# Designing an antibody against a YugN-like protein

The target is a YugN-like family protein from Bacillaceae, possibly a single domain of it. Its site spans helices, strands and the loops beside them.

Target sequence: MQFEESRLNGKVLPFSMLEHIMHQHGIIRAGQWDYERITYDYKFEDMTNGDVYYLRIPCRVVEGEVERAHAKIEVLNPYLGKHYYPHGVEYNEEFPKNIVKHCKKLIDQIAAEIH

The starting antibody Fv: VH: EVQLQQSGPELVQPGASVKISCKTSGYDFDLNRMHWVKQSHGKSLEWIGGIQPDLGMASYKQSFKDKATLTVDKSSSTAYMELNSLTSEDSAVYYCATPALQYWGQGTLVTVSA VL: DILLTQSPAILSVSPGERVSFSCRASQSVIFSLHWFQQRINGSPRLLIEYASSLLSGIPSRFSGSGSGTDFTLTINSVESEDIADYYCQQYQSDPITFGSGTKLEIK

The two are predicted to dock like this:
């Protein structure tokens, strides 16, 4: 599921400011990154059935280098996926309403924190 | 003004459980991750885990997955940590801190008596 | 887990001296390294976030530098109120980890 036309899409800010905002909400940068692309991951586990979901926030470097705190990062539209062990994450399905509602609330809050 | 007020000191016997509270005010409790940190006497700080209050979803340092349970009560803006099967190694000061470890509670001393 | 090694374990200095605290990470944390002060009987207090960003209300005599694996906290002119333990902390990834600390003593 992609969150099209989110308030996050197209926001540009310094890398350290972006990481600060993400960490406040428990959103952690994915372990693999390259010099052009960064992805932030927020993992959800539904304790009632063991389902695992990821809210993923793709970003790209638009100025400077990914190793630098002052590099400028553009945030892109988030997407939501469900992990199907063992073969990976699927994005093309309907998701639980409570998960989608939380993701929209979180996306709007993060966007409001970026000026 | 952000405030984190923890429950008072606990003196407990080995094998028992304890539940520590962290009551908060002055910030958006629901969307900011709450962290719990252990500090043994004369030792460094050790992260236990964190919880996202809106969904009640927690993550833990591997060594604490079977020791600690993090929960929240959103209606009272209060976070909880339960420690089970206590041993003398669990005797420490325990802190709550949020959102990115900027604001800290006063600490809760847990003493596990022999 | 990312190991943070702080050195030395104890710094003993006179008032007004410049002092530096070292923190080394076992792998790159890029800029996601933070510094805390803990006074006796107190809770940890965040001083510096993201290697060099001083928090509001922290005296300007404190500064941070470094990137990647090697980081430094500096007090330009030590005051008696600076007697405390100092910890570095990384938030590159879970689990969050802290250094072993450096105790600052005033002669």
């Amino acid at each position: 599921m992609q969150f099209e036309e989110s308030r996050l899409n197209g926001k540009v800010l310094p890398f350290s400011m972006l990481e600060h905002i993400m960490h406040q909400h428990g959103i952690i940068r994915a372990g693999q990154w390259d010099y052009e692309r960064i992805t932030y991951d927020y993992k959800f586990e539904d304790m009632t059935n063991g389902d695992v979901y990821y809210l993923r926030i793709p970003c790209r470097v638009v100025e400077g280098e990914v190793e630098r705190a002052h590099a400028k990062i553009e945030v892109l539209n988030p997407y939501l996926g469900k992990h199907y062990y063992p073969h990976g994450v699927e994005y093309n399905e309907e998701f639980p309403k409570n998960i989608v509602k939380h993701c929209k609330k979180l996306i709007d809050q993060i966007a409001a924190e970026i000026h | 003004e952000v405030q984190l007020q923890q429950s008072g000191p606990e003196l407990v016997q080995p094998g028992a459980s304890v539940k520590i509270s962290c009551k908060t005010s002055g910030y958006d409790f629901d969307l900011n991750r709450m962290h719990w940190v252990k500090q043994s006497h004369g030792k460094s700080l050790e992260w236990i885990g964190g919880i996202q209050p809106d969904l009640g979803m927690a993550s833990y340092k591997q060594s604490f997955k079977d020791k600690a349970t993090l929960t929240v009560d959103k209606s009272s803006s209060t976070a909880y940590m339960e420690l089970n099967s206590l041993t003398s190694e669990d005797s420490a000061v325990y802190y709550c801190a949020t959102p990115a470890l900027q604001y800290w509670g006063q600490g809760t001393l847990v003493t596990v008596s022999a | 887990d990312i190991l943070l090694t702080q050195s030395p374990a104890i710094l003993s200095v006179s008032p007004g001296e410049r002092v530096s605290f070292s923190c080394r990470a076992s792998q790159s944390v890029i800029f996601s390294l933070h510094w805390f002060q803990q006074r006796i009987n107190g809770s940890p207090r965040l001083l510096i976030e993201y290697a060099s960003s001083l928090l509001s209300g922290i005296p300007s005599r404190f500064s941070g530098s470094g990137s990647g694996t090697d980081f430094t906290l500096t007090i330009n002119s030590v005051e008696s109120e600076d007697i405390a333990d100092y910890y570095c902390q990384q938030y590159q990834s879970d689990p969050i980890t802290f250094g072993s600390g450096t105790k600052l003593e005033i002669k």

Every structure and binding effect here is a computer prediction, not a measurement. Numbering is sequential along each chain. Antibody residues are marked heavy or light; all others belong to the target. Each trial modifies the template, the best design so far.

## Heavy L31->N, N32->K; light I30->Y, Y91->F

What happens when CDR-H1, CDR-L1 and CDR-L3 change together? Predicted affinity is far lower. In the template, heavy L31 lies against K105 and Q109, heavy N32 grazes Q24 and H25, light I30 meets W33 and E67, and light Y91 meets H23. The variant has no reliable placement on the target, so no mutation can be singled out.

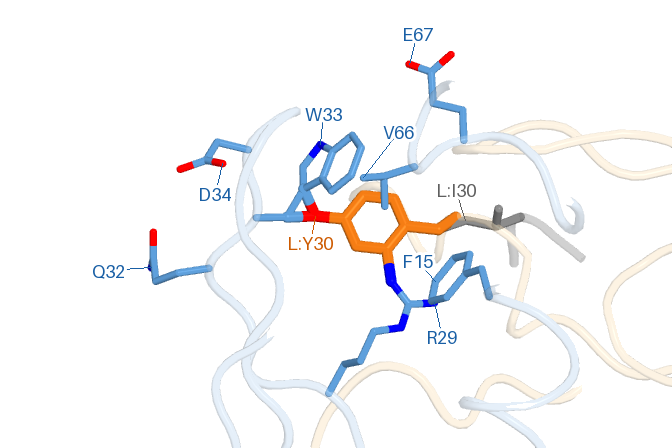
Light I30->Y near W33 and E67, with the old side chain gray, the new one orange and target residues blue. Throughout, dashed lines are the polar contacts of just the one model drawn; the text goes by what most predictions agree on, which may be fewer bonds.

## Light Q92->Y

Can tyrosine replace this CDR-L3 glutamine? It underperforms badly in silico. The new residue keeps the hydrogen bond to R29 and rests against it, but heavy L31 and R33 lose their backbone hydrogen bonds to H25 and Q24. The bulkier ring may unsettle the distant heavy chain.

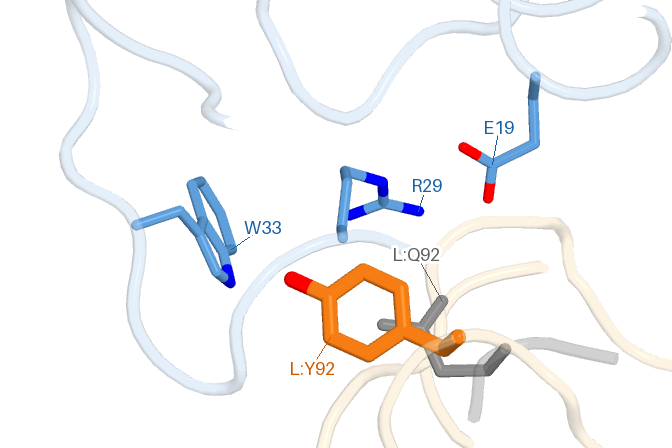
Light Q92->Y with E19, R29 and W33.

## Light Y91->T, D94->R

How does CDR-L3 fare with one smaller residue and a reversed charge? The pair is predicted to destabilize the complex. Light R94 gains a salt bridge to D41, but light T91 only brushes H23, which the tyrosine contacted and held through a backbone hydrogen bond. The heavy chain's bonds to Q24 and H25 also vanish, and these losses seem to outweigh the gain.

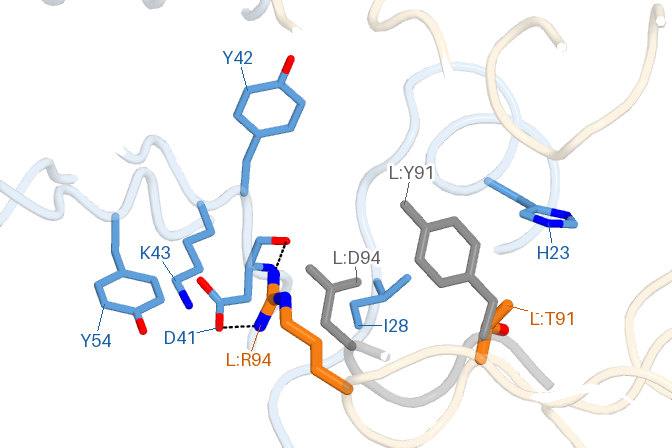
Light Y91->T and D94->R near H23, I28 and D41, with the old binder overlaid on the new pose.

## Light S32->A

Does one hydroxyl in CDR-L1 matter? Without it, predicted affinity is much lower. The serine hydrogen-bonds to E19, which alanine's methyl cannot do, and the variant finds no dependable pose. That bond probably helps position this template.

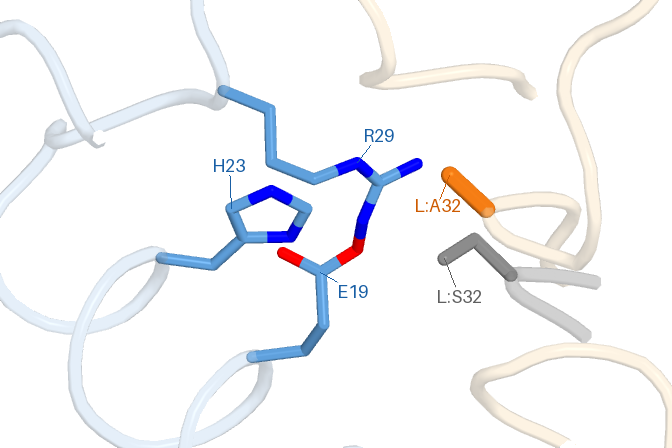
Light S32->A with E19, H23 and R29.

## Heavy D54->E; light S32->G

What about a longer acid in CDR-H2 and glycine in CDR-L1? Together they are predicted to destabilize the complex severely. Heavy E54 preserves the aspartate's hydrogen bond to H102 and salt bridge to K105. Light G32 loses the bond to E19, and the CDR-H1 backbone bonds disappear. Given the alanine result, the missing serine is the likelier cause.

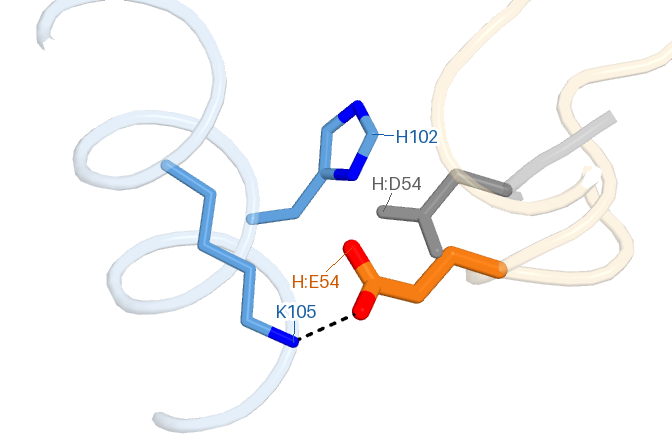
Heavy D54->E with H102 and K105.

## Heavy N32->Y, R33->H, P99->S; light F31->L

What comes of reshaping CDR-H1, CDR-H3 and CDR-L1 at once? The variant underperforms in silico. Heavy Y32 reaches E113 with a hydrogen bond, and heavy H33 bonds to the H25 backbone in place of Q24. However, heavy S99 has little of proline's contact with Q24, and light L31 gives up F15, S16 and E19. Smaller side chains may leave too much surface uncovered.

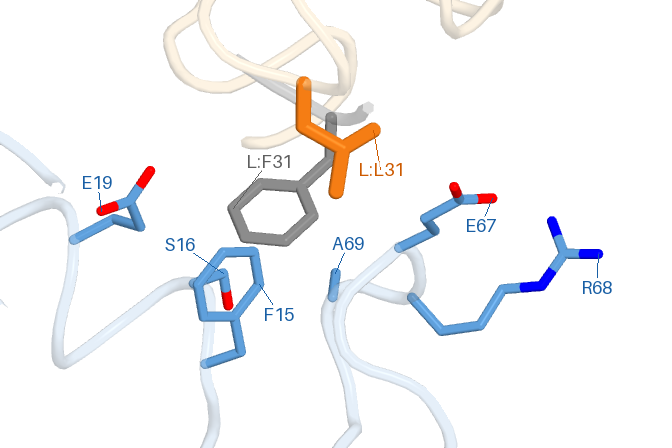
Light F31->L among F15, S16, E19, E67, R68 and A69.

## Heavy D30->T; light Y50->W, Y91->F, S93->D

Can other aromatics replace the CDR-L2 and CDR-L3 tyrosines, alongside two peripheral mutations? Predicted affinity is sharply lower. Light W50 and F91 still touch H23, but both positions lose their hydrogen bonds to it, and the CDR-H1 backbone bonds break. Heavy position 30 and light position 93 have little contact before or after, so suspicion falls on the tyrosine replacements.

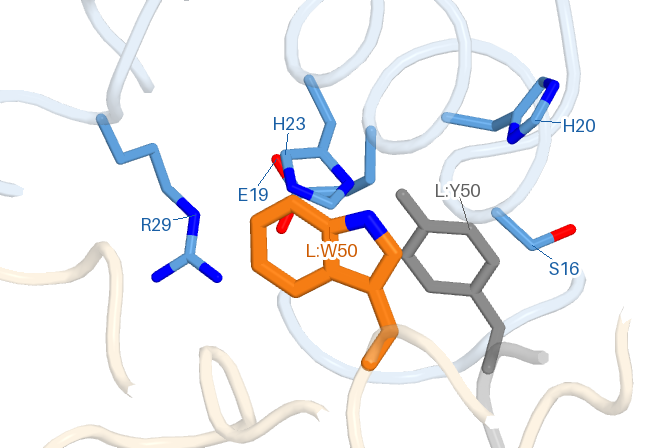
Light Y50->W beside S16, E19, H20 and H23.

## Heavy P99->M

How does methionine compare with proline in CDR-H3? It outperforms proline in silico and enters the template. Both lie against Q24, while light Y50 gains a hydrogen bond to the H20 backbone. A longer, flexible nonpolar side chain may fit Q24 more closely, though the contacts do not establish this.

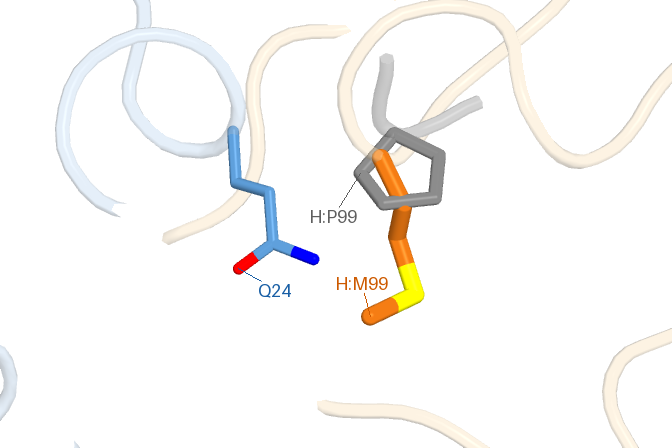
Heavy P99->M next to Q24.

## Heavy D28->T, M57->H

What follows from removing a CDR-H1 charge and adding a CDR-H2 imidazole? Predicted affinity is higher, and both mutations are kept. Heavy position 28 still only skims Q109. Heavy H57 retains methionine's contact with F44 and trades E45 and D46 for a hydrogen bond to the K43 backbone, while heavy Q52 gains one to the H25 backbone. These bonds may offset some lost light-chain contacts, but neither mutation is tested alone.

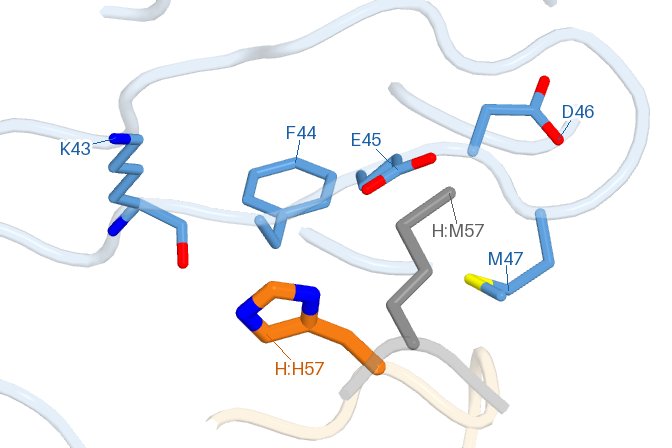
Heavy M57->H along K43, F44, E45 and D46.

## Heavy R33->Y, D54->H, L55->F; light Y91->F

What do new rings in CDR-H1, CDR-H2 and CDR-L3 bring? This set is predicted to destabilize the complex. Heavy Y33 keeps arginine's contacts and heavy F55 additionally reaches I99, but heavy H54 forfeits the salt bridge to K105. Light position 91 loses its backbone bond to H23, and light S32 its bond to E19. The polar losses plausibly dominate.

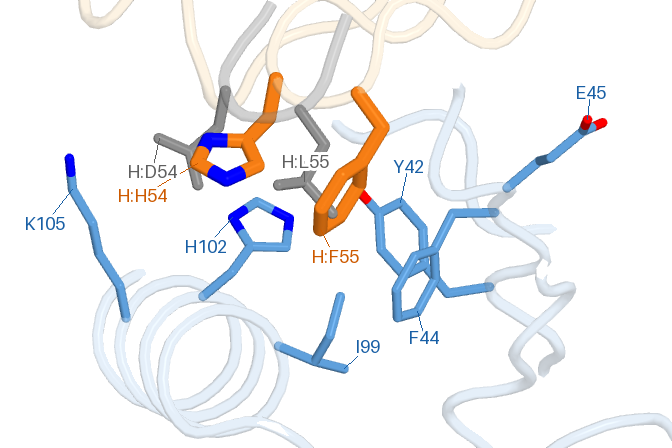
Heavy D54->H and L55->F near F44, I99, H102 and K105.

## Heavy N32->H, R33->F, Q52->L, H57->F

And if CDR-H1 and CDR-H2 become more hydrophobic? The combination is predicted to stabilize the complex and becomes the template. The pose shifts, and heavy H32 hydrogen-bonds to the Q24 backbone, where asparagine made only slight contact.

Heavy positions 33, 52 and 57 exchange hydrogen bonds for packing: heavy F33 meets Y42, heavy L52 meets F44 and H102, and heavy F57 spans F44, E45, D46 and I99. Burying this partly aromatic patch probably helps, although the credit belongs to the set.

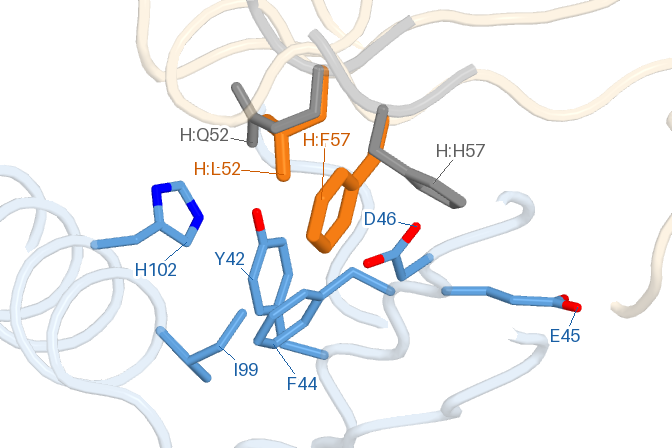
Heavy Q52->L and H57->F near F44, I99 and H102, with the old binder overlaid on the new pose.

## Light L55->I

Does side-chain branching matter at this CDR-L2 position? Predicted affinity is essentially unchanged, and the template stays. Both isomers scarcely reach H20, so their shape probably counts for little.

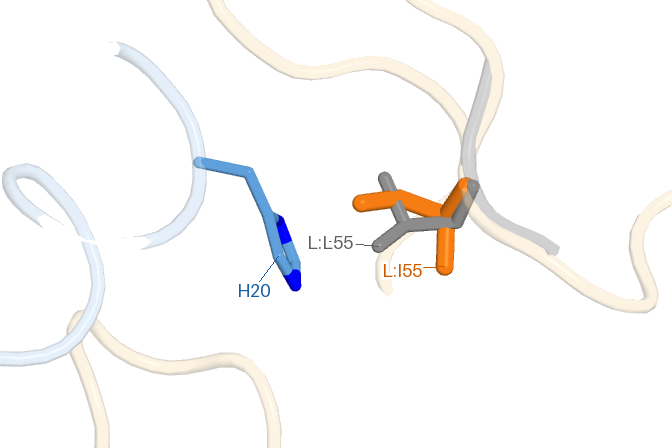
Light L55->I near H20.

## Heavy F57->M

What if this CDR-H2 position returns to methionine? The mutation is predicted to destabilize the complex strongly. Methionine still touches F44, E45 and D46 but misses I99. The pose moves, costing heavy H32 its bond to Q24 and heavy F33 its contact with Y42. The broad, rigid phenyl ring appears to support the whole arrangement.

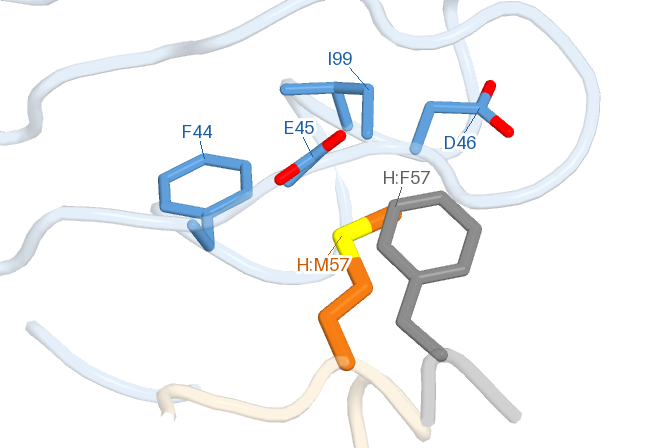
Heavy F57->M with F44, E45, D46 and I99.

## Light F31->E

How is an acid received in CDR-L1? It performs about equally in silico and is not kept. The phenylalanine by now contacts only E67. Glutamate forms a salt bridge with R29 but sits near the negative E67, so attraction and repulsion may cancel.

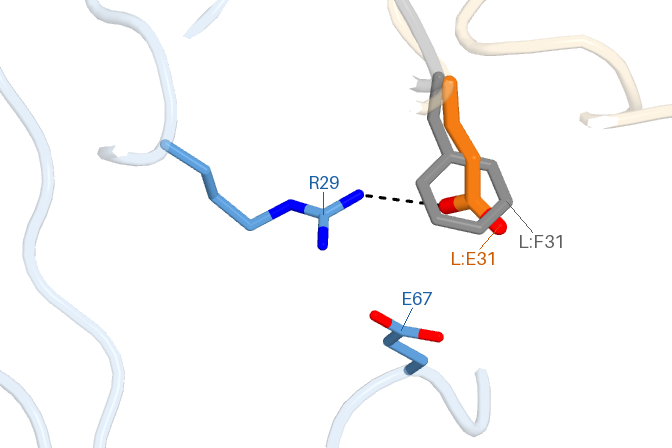
Light F31->E with R29 and E67.

## Heavy L31->Q, A100->S; light H34->T, Y50->L

What results from changing CDR-H1 and CDR-H3 together with CDR-L1 and CDR-L2? Predicted affinity is far lower. Heavy Q31 swaps a bond to H25 for one to the L106 backbone, and heavy S100 adds one to the H23 backbone. Yet light T34 and L50 largely abandon H23, which both original rings contacted. The new bonds apparently cannot repay that lost packing.

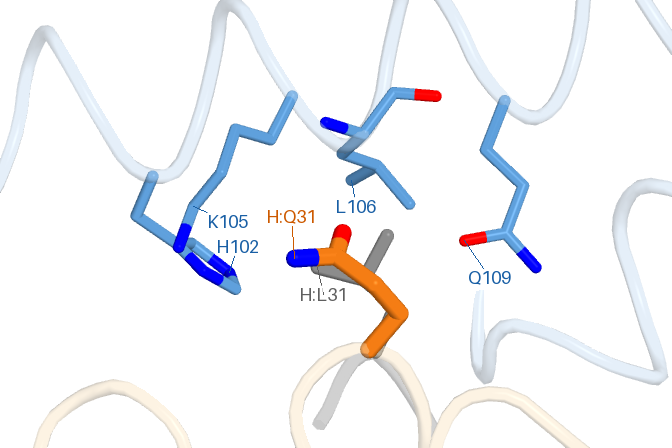
Heavy L31->Q beside K105, L106 and Q109.

## Heavy F57->M; light E49->D

How does the CDR-H2 methionine behave alongside a shorter framework acid? The pair underperforms in silico, though less severely than methionine alone. Light D49 loses H20 and hydrogen-bonds to H23 instead. Heavy M57 now reaches I99 but misses F44 and E45. In neither trial does it cover the whole patch, which may explain phenylalanine's advantage.

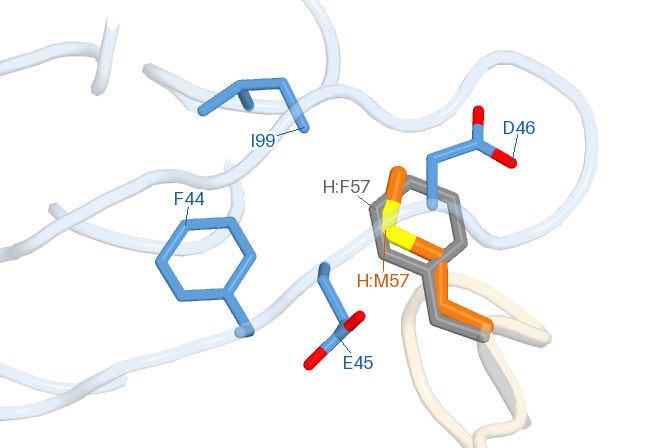
Heavy F57->M with F44, E45, D46 and I99.

## What this target wants

The best design carries heavy D28->T, N32->H, R33->F, Q52->L, M57->F and P99->M. Its predicted affinity is far higher than at the start, and its interface is modelled with confidence.

Final sequence: VH: EVQLQQSGPELVQPGASVKISCKTSGYTFDLHFMHWVKQSHGKSLEWIGGILPDLGFASYKQSFKDKATLTVDKSSSTAYMELNSLTSEDSAVYYCATMALQYWGQGTLVTVSA VL: DILLTQSPAILSVSPGERVSFSCRASQSVIFSLHWFQQRINGSPRLLIEYASSLLSGIPSRFSGSGSGTDFTLTINSVESEDIADYYCQQYQSDPITFGSGTKLEIK

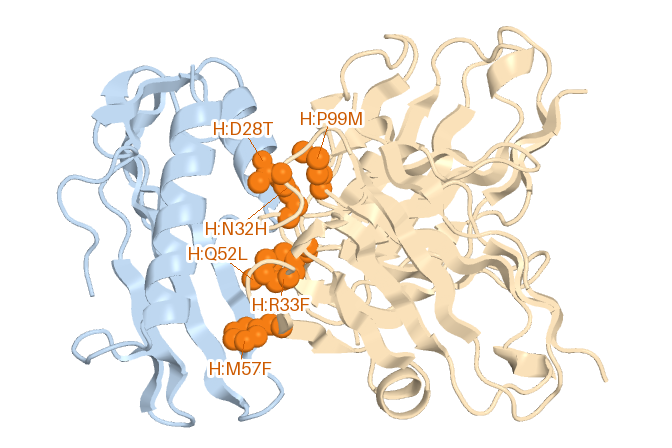
The final complex, with the target pale blue, the binder pale orange and the mutated side chains as orange spheres.

The predictions favor hydrophobic heavy-chain side chains over Y42, F44, I99 and H102: heavy F33, L52, L55 and especially F57. Beside them, they favor an acid at heavy 54 to pair with K105. Around Q24 and H25, the preferred set is heavy L31, H32 and M99, combining packing with hydrogen bonds that involve the backbone.

On the light side, the predictions favor keeping the rings of light H34, Y50 and Y91 around H23, with light E49 reaching H20, though none is tested alone. Light S32 matters in the starting pose, even if its bond to E19 is absent from the final model. Light positions 31 and 55 tolerate the single mutations tried.

The changes to avoid are methionine in place of heavy F57, tyrosine at light 92, removal of the light S32 hydroxyl, and new polar contacts that come at the expense of packing around H23.